# Designing a minibinder against a Lactiplantibacillus sodium:proton antiporter

An exposed β-strand poses a double chemical problem: its backbone needs hydrogen-bond partners, while the greasy side chains beside it need shelter from water. Our target, a sequence from a Lactiplantibacillus sodium:proton antiporter that may be one domain of the protein, offers such a strand near a loop and a helix. Every structure and binding effect here comes from computation, with nothing measured.

Target sequence: MGVNSMLSLGIRPGLIASHTIVINDALSYQIRLSKLRLGPDVYRLDIRATTTLGRLTVSHAHYHNFATAQQAFNHQRHQLESH

The starting binder, 76 residues long: SSKFEFDADVEGFGPEDAEYVRARLRGVAERIEEILREIDDDEEREEKKQHFLLVFLKVLAEIIEEVEERRRRENQ

A model of the two together, with the target as the first chain:
Amino acid sequence: MGVNSMLSLGIRPGLIASHTIVINDALSYQIRLSKLRLGPDVYRLDIRATTTLGRLTVSHAHYHNFATAQQAFNHQRHQLESH
Amino acid sequence: SSKFEFDADVEGFGPEDAEYVRARLRGVAERIEEILREIDDDEEREEKKQHFLLVFLKVLAEIIEEVEERRRRENQ
Repeated sequence: MGVNSMLSLGIRPGLIASHTIVINDALSYQIRLSKLRLGPDVYRLDIRATTTLGRLTVSHAHYHNFATAQQAFNHQRHQLESH
Repeated sequence: SSKFEFDADVEGFGPEDAEYVRARLRGVAERIEEILREIDDDEEREEKKQHFLLVFLKVLAEIIEEVEERRRRENQ
């Protein structure tokens, strides 16, 4: 978990933040927040599952405001951590 | 957004397993989208979408277990 992910709030497209949750020996989820190149304020929240058989990107949502995107990332993180 | 979207990029699976997983997850996503489409209130729809994400992840785990068990039987 790097503090640097918050410092990349900035202007540049790419990965802003990520968090990995281990479910068991066979399954983990990575929650990812990215800024897309599609416009000045387009953000994507992904969940990527890693399994013994392979890796999948499971879901995604898009936001047009960084604060909303960050709030969604934190909410999703807490939701998955409690389950 | 009103649409439940997912992108299952299934790496490491054989082609038959990958198609099976994609088809199963697509079916679940379509049923979730159908339910969400009937919810008129934006706030309520967003809350249900997050709930259904948890359901989707549970189904994913079940599907992976199914594929792993099938592979074990084929290796006997």

The binder's first strand pairs with target Arg55 and Thr57, while its second helix lies across target Tyr29, Ile47, Leu56 and Val58. Each design adds substitutions to the best one so far, called the working design.

## Design 1

Q: Following Glu5Gln, Glu11Asp and Gln50Thr, how does the binder compare with the starting design?

A: It is predicted to bind comparably, so the start remains the working design. Binder position 5 loses its hydrogen bond to target His60, position 11 loses its salt bridge and backbone pairing with target Arg55, and position 50 stays peripheral. The pose shifts, which may help the binder absorb these losses.

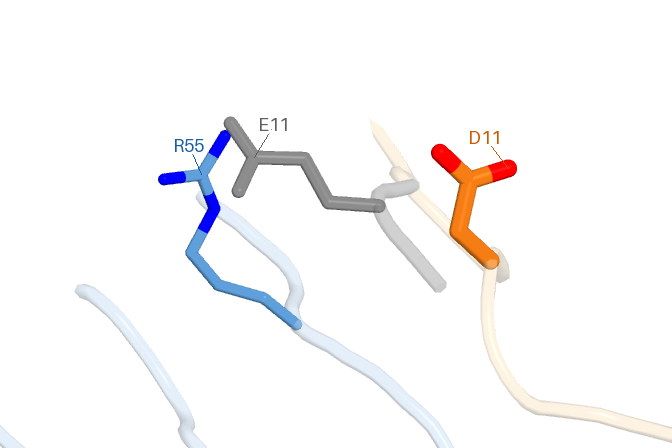
Glu11Asp is shown by target Arg55, with the old side chain gray, the new one orange and the target's residues blue. Throughout, dashed lines are the polar contacts of just the one model drawn; the text goes by what most predictions agree on, which may be fewer bonds.

## Design 2

Q: Asp7Gly, Ala8Ile and Phe56Trp: good idea or bad idea for binding?

A: Neither, really. Predicted binding holds steady, and the working design stands. Binder Gly7 and Trp56 gain hydrogen bonds to the backbone of target Val58, but the old Phe56 packing disappears, as does position 8's pairing with target Thr57. Gains and losses may cancel.

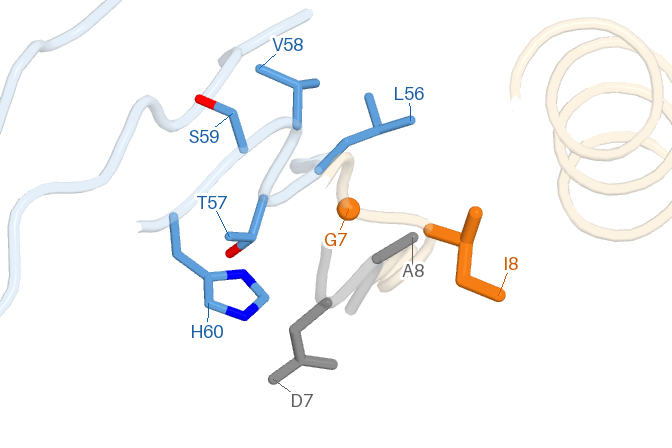
Asp7Gly and Ala8Ile are shown along target Leu56 to His60.

## Design 3

Q: Are Glu11Trp and Glu68Arg something I'd regret ordering?

A: Probably; predicted binding gets far worse, and the pair is dropped. Binder Glu11 forms a salt bridge with target Arg55, and Glu68 hydrogen-bonds to target Thr52. Added bulk and altered charge could disturb this region, but no reliable pose emerges to show how.

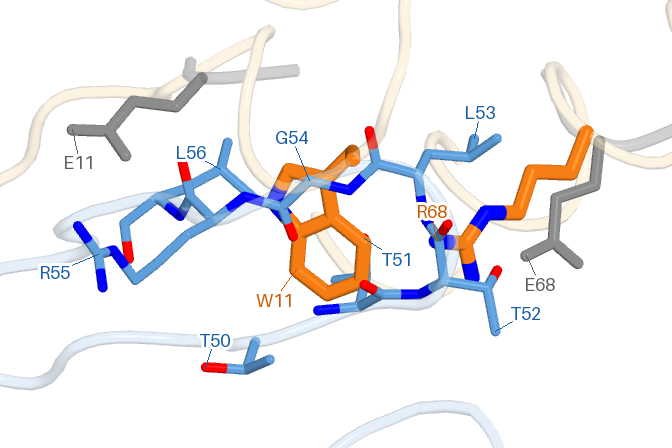
Glu11Trp and Glu68Arg are laid onto the earlier pose beside target Thr50 to Leu56.

## Design 4

Q: Do Leu57Tyr and Ile64Asn favour or disfavour binding?

A: They disfavour it in the prediction and are left behind. On the binder's second helix, Leu57 nestles among target Tyr29, Ile47, Val58 and Leu80, while Ile64 rests against target Thr51. The variant cannot be placed with confidence, so crowding by tyrosine and poorer packing by polar asparagine are only plausible causes.

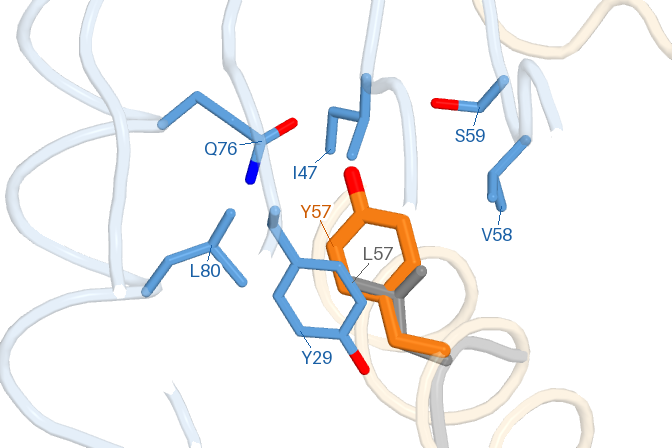
Leu57Tyr is overlaid on the earlier pose among target Tyr29, Ile47, Val58 and Leu80.

## Design 5

Q: After Glu5Tyr and Leu60Asp, how does binding compare with the working design?

A: It is predicted to be far worse, and neither is kept. Binder Glu5 hydrogen-bonds to target His60, and binder Leu60 covers target Leu56. The new arrangement is uncertain. Burying a carboxylate against leucine is a likely cost, though the tyrosine may contribute.

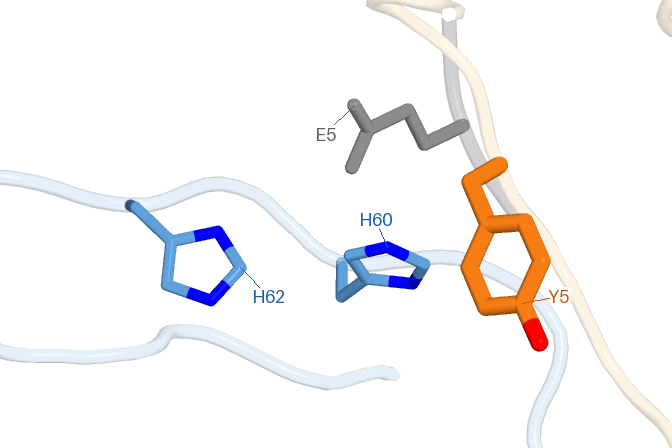
Glu5Tyr is placed on the earlier pose near target His60 and His62.

## Design 6

Q: His51Phe with Leu54Ile: good idea or bad?

A: Neither; computed binding is about the same, and the working design stays. Binder position 51 makes no lasting target contact with either side chain. Position 54 keeps target His83 and trades Gln79 for Leu80, suggesting that either aliphatic shape suits the target helix.

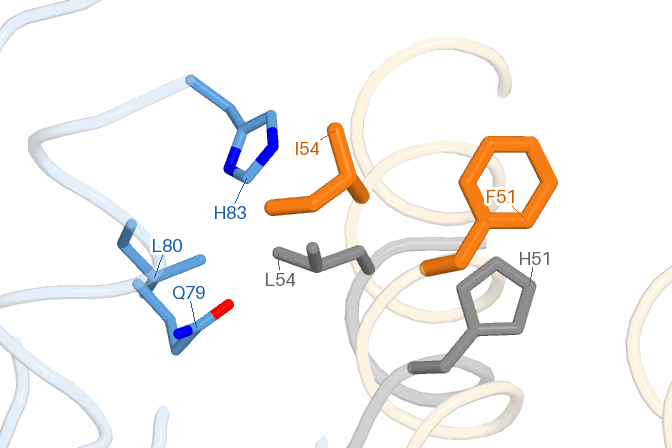
Leu54Ile and His51Phe are shown with target Gln79, Leu80 and His83.

## Design 7

Q: Would I regret ordering Ser2Gly and Val10Met?

A: No, they improve predicted binding, and this becomes the working design. Binder Met10 lies against target Leu56, as valine did, and its longer, flexible chain may fit better. Binder Phe6 also reaches that leucine, and Asp7 pairs with the backbone of target Thr57. Position 2 has no persistent contact before or after, but its effect cannot be separated from methionine's.

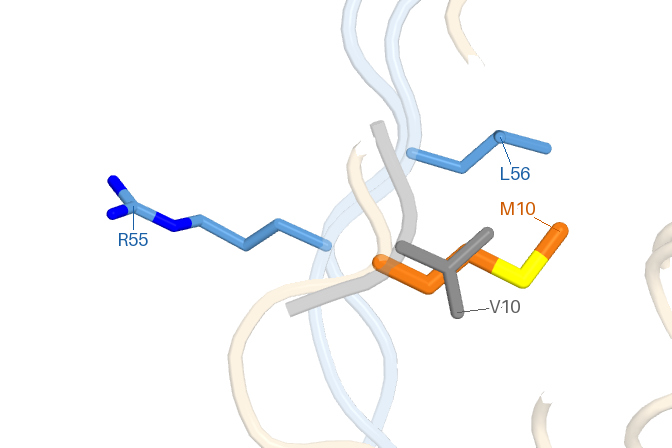
Val10Met is shown beside target Arg55 and Leu56.

## Design 8

Q: Is binding favoured or disfavoured by Asp7Val and Glu68Leu?

A: It is predicted to be favoured, and both carry forward. Binder position 7 moves its backbone pairing from target Thr57 to Val58 and leans on His60, whose backbone now pairs with binder Glu5. Position 68 exchanges a hydrogen bond to target Thr52 for nonpolar contact with target Leu53. Longer strand pairing, better cover of the target loop, or both could explain the gain.

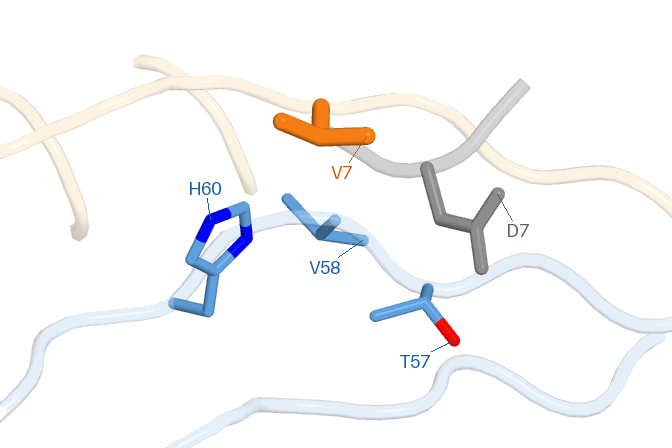
Asp7Val is shown with target Thr57, Val58 and His60, the old binder laid onto the new pose.

## Design 9

Q: With Phe6Leu and Ile64Met, how does the binder compare with the working design?

A: It is modelled to bind worse and is set aside. Binder position 6 still only grazes target Val58 and Ser59, position 64 still meets target Thr51 and Leu53, and Val7 even gains packing. The contacts do not explain the decline.

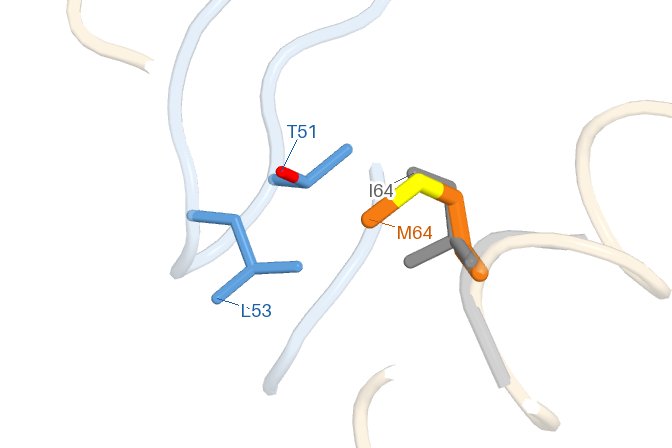
Ile64Met is shown beside target Thr51 and Leu53.

## Design 10

Q: Phe6Asn plus Leu57Phe: good idea or bad idea?

A: Bad idea; predicted binding drops sharply, so neither stays. Binder Phe6 is marginal to the interface, whereas Leu57 fills the hollow around target Tyr29 and Ile47. The variant has no trustworthy pose. Together with Design 4, this suggests that aromatic rings fit position 57 poorly, although neither ring is tested alone.

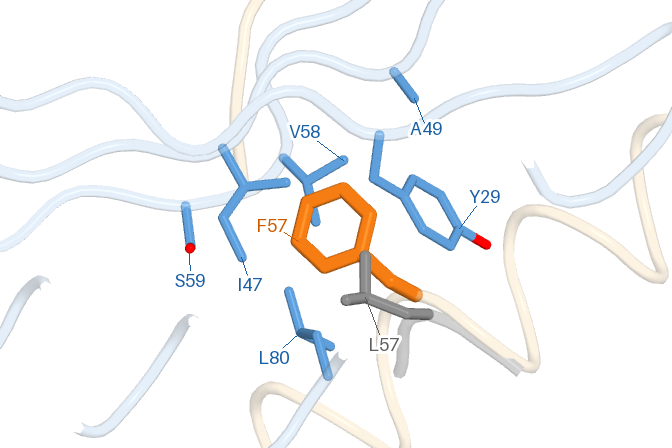
Leu57Phe is laid onto the earlier pose among target Tyr29, Ile47, Val58 and Leu80.

## Design 11

Q: Binding-wise, would I regret Phe4Ile and Asp9Glu?

A: No, modelled binding improves, and both join the working design. Binder Glu9 retains the backbone pairing with target Thr57 and adds a hydrogen bond to His60, perhaps thanks to its longer reach. Binder Ile4 loses phenylalanine's packing against target Ser59, while Val7 settles onto target Thr57, Val58 and Ser59. Either substitution could be responsible.

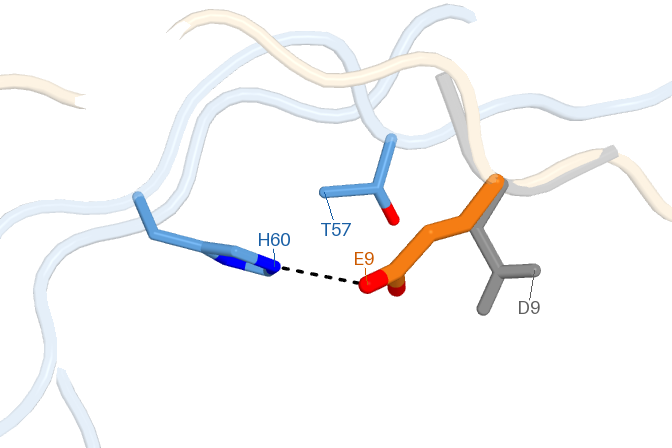
Asp9Glu is shown with target Thr57 and His60.

## Design 12

Q: Do Glu11Trp and Phe13Leu favour or disfavour binding?

A: They are predicted to disfavour it strongly and are discarded. Binder Phe13 spreads over target Leu53 through Leu56, next to Glu11's salt bridge with target Arg55. Leucine may cover that turn poorly, though the variant's placement is unresolved. Trp11 also appears in Design 3, making it a suspect too.

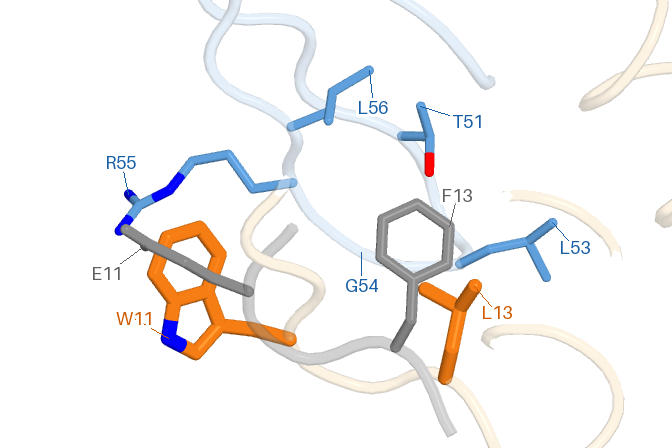
Phe13Leu and Glu11Trp are shown by target Thr51 and Leu53 to Leu56.

## Design 13

Q: Following Lys3His and Leu60Phe, how does binding compare with the working design?

A: It is computed to be worse, so the working design stands. Binder position 3 stays at the fringe. Phe60 keeps leucine's contact with target Leu56 and adds Leu27, Tyr29, Ala49 and Thr51. However, binder Phe13 loses target Leu56, and binder Leu54 loses target Leu80. The ring may win its contacts by prying its neighbours away.

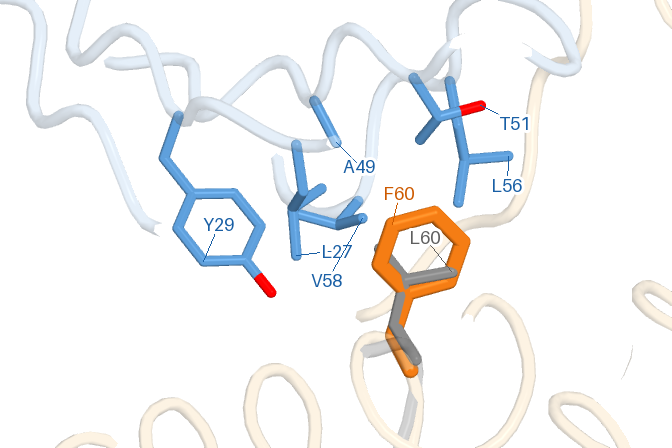
Leu60Phe is shown among target Leu27, Tyr29, Ala49, Thr51 and Leu56.

## Design 14

Q: Ala8Ile, Val21Ile and Phe56Leu: good idea or bad?

A: Good idea; predicted affinity rises, and all three carry forward. Their own contacts explain little: binder Ile8 only brushes the target strand, Ile21 has no stable target contact, and position 56 loosens its hold on target Val58. Elsewhere, binder Ser1 pairs with the backbone of target His62 and Gln50 hydrogen-bonds to target Gln76, while some helix packing is lost. The binder may be settling differently as a whole.

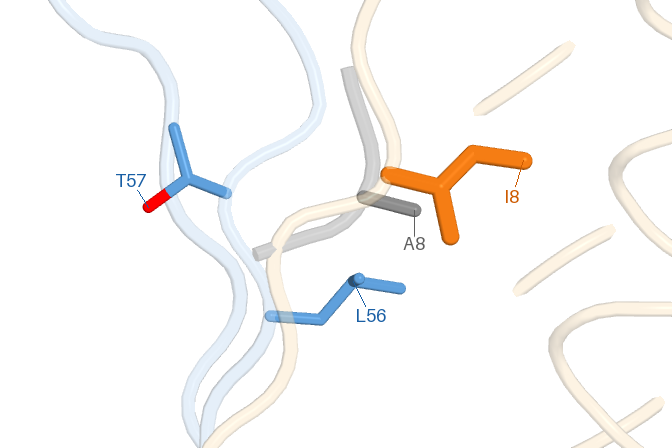
Ala8Ile is shown beside target Leu56 and Thr57.

## Design 15

Q: Are Phe13His and Leu53Phe an order I'd regret?

A: Probably; expected binding gets far worse, and neither is retained. Binder Phe53 presses against target Ile47, Val58, His60 and Gln76, where leucine made at most light contact. But binder His13 gives up nearly all of phenylalanine's cover of the target turn, and Ser1 and Val7 lose strand contacts. Polarity at 13, bulk at 53, or both may be responsible.

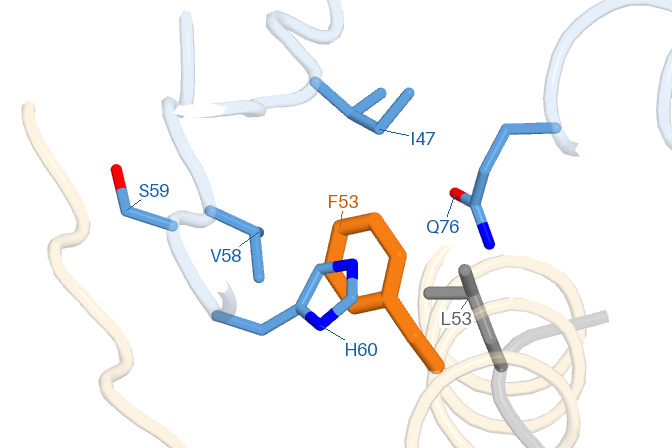
Leu53Phe is shown among target Ile47, Val58, His60 and Gln76.

## Design 16

Q: Do Glu9Arg and Leu54Glu favour or disfavour binding?

A: They do neither in the prediction, and the working design is unchanged. Binder Arg9 keeps the backbone pairing with target Thr57 but loses His60, which binder Glu5 picks up. Binder Glu54 gives up packing with target Leu80 and His83, while Gln50 gains target Gln79. Neighbours appear able to compensate at both positions.

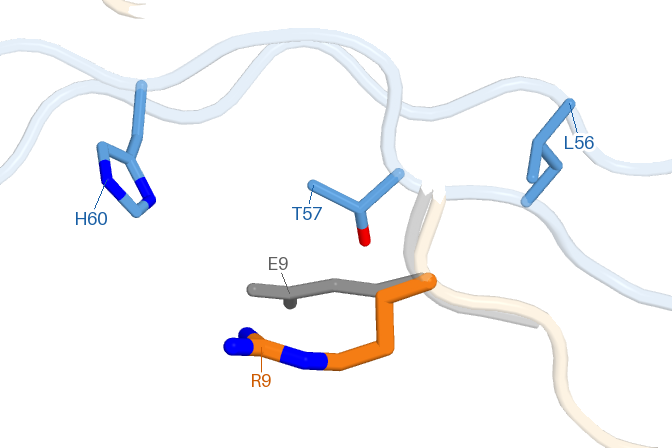
Glu9Arg is shown with target Leu56, Thr57 and His60.

## What this target wants

The best overall is Design 14, predicted to bind far better than the start, with a confidently modelled interface. It carries Ser2Gly, Phe4Ile, Asp7Val, Ala8Ile, Asp9Glu, Val10Met, Val21Ile, Phe56Leu and Glu68Leu.

Final sequence: SGKIEFVIEMEGFGPEDAEYIRARLRGVAERIEEILREIDDDEEREEKKQHFLLVLLKVLAEIIEEVLERRRRENQ

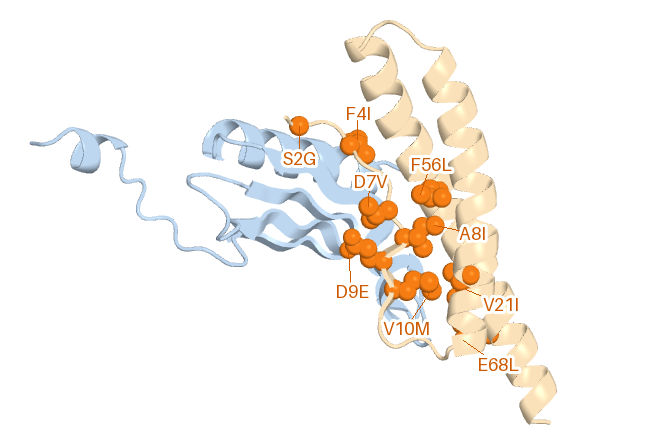
The whole final complex shows the target in pale blue and the binder in pale orange, with side chains that differ from the start as orange spheres.

The predictions favour extended backbone pairing along target Arg55 to His62, supplied by binder positions 1, 2, 5, 7, 9 and 11. Nonpolar Val7 and Met10 back up that pairing. Binder Glu11 complements target Arg55, although one design tolerates losing that salt bridge.

They also favour hydrophobic cover of moderate size: binder Leu57 against target Tyr29, Ile47 and Leu80, and binder Leu60 against target Leu56. Around target Leu53, they favour the binder's aromatic Phe13 with aliphatic Ile64, Val67 and Leu68. Binder positions 9 and 54 appear more forgiving.

Because substitutions always come in groups, the warnings are inferences. The predictions argue against aromatic rings at binder positions 53, 57 and 60, a buried acid at 60, tryptophan at 11, and replacing Phe13 or Ile64. They favour side chains that fit while preserving their neighbours' contacts, even when a larger one would touch more of the target.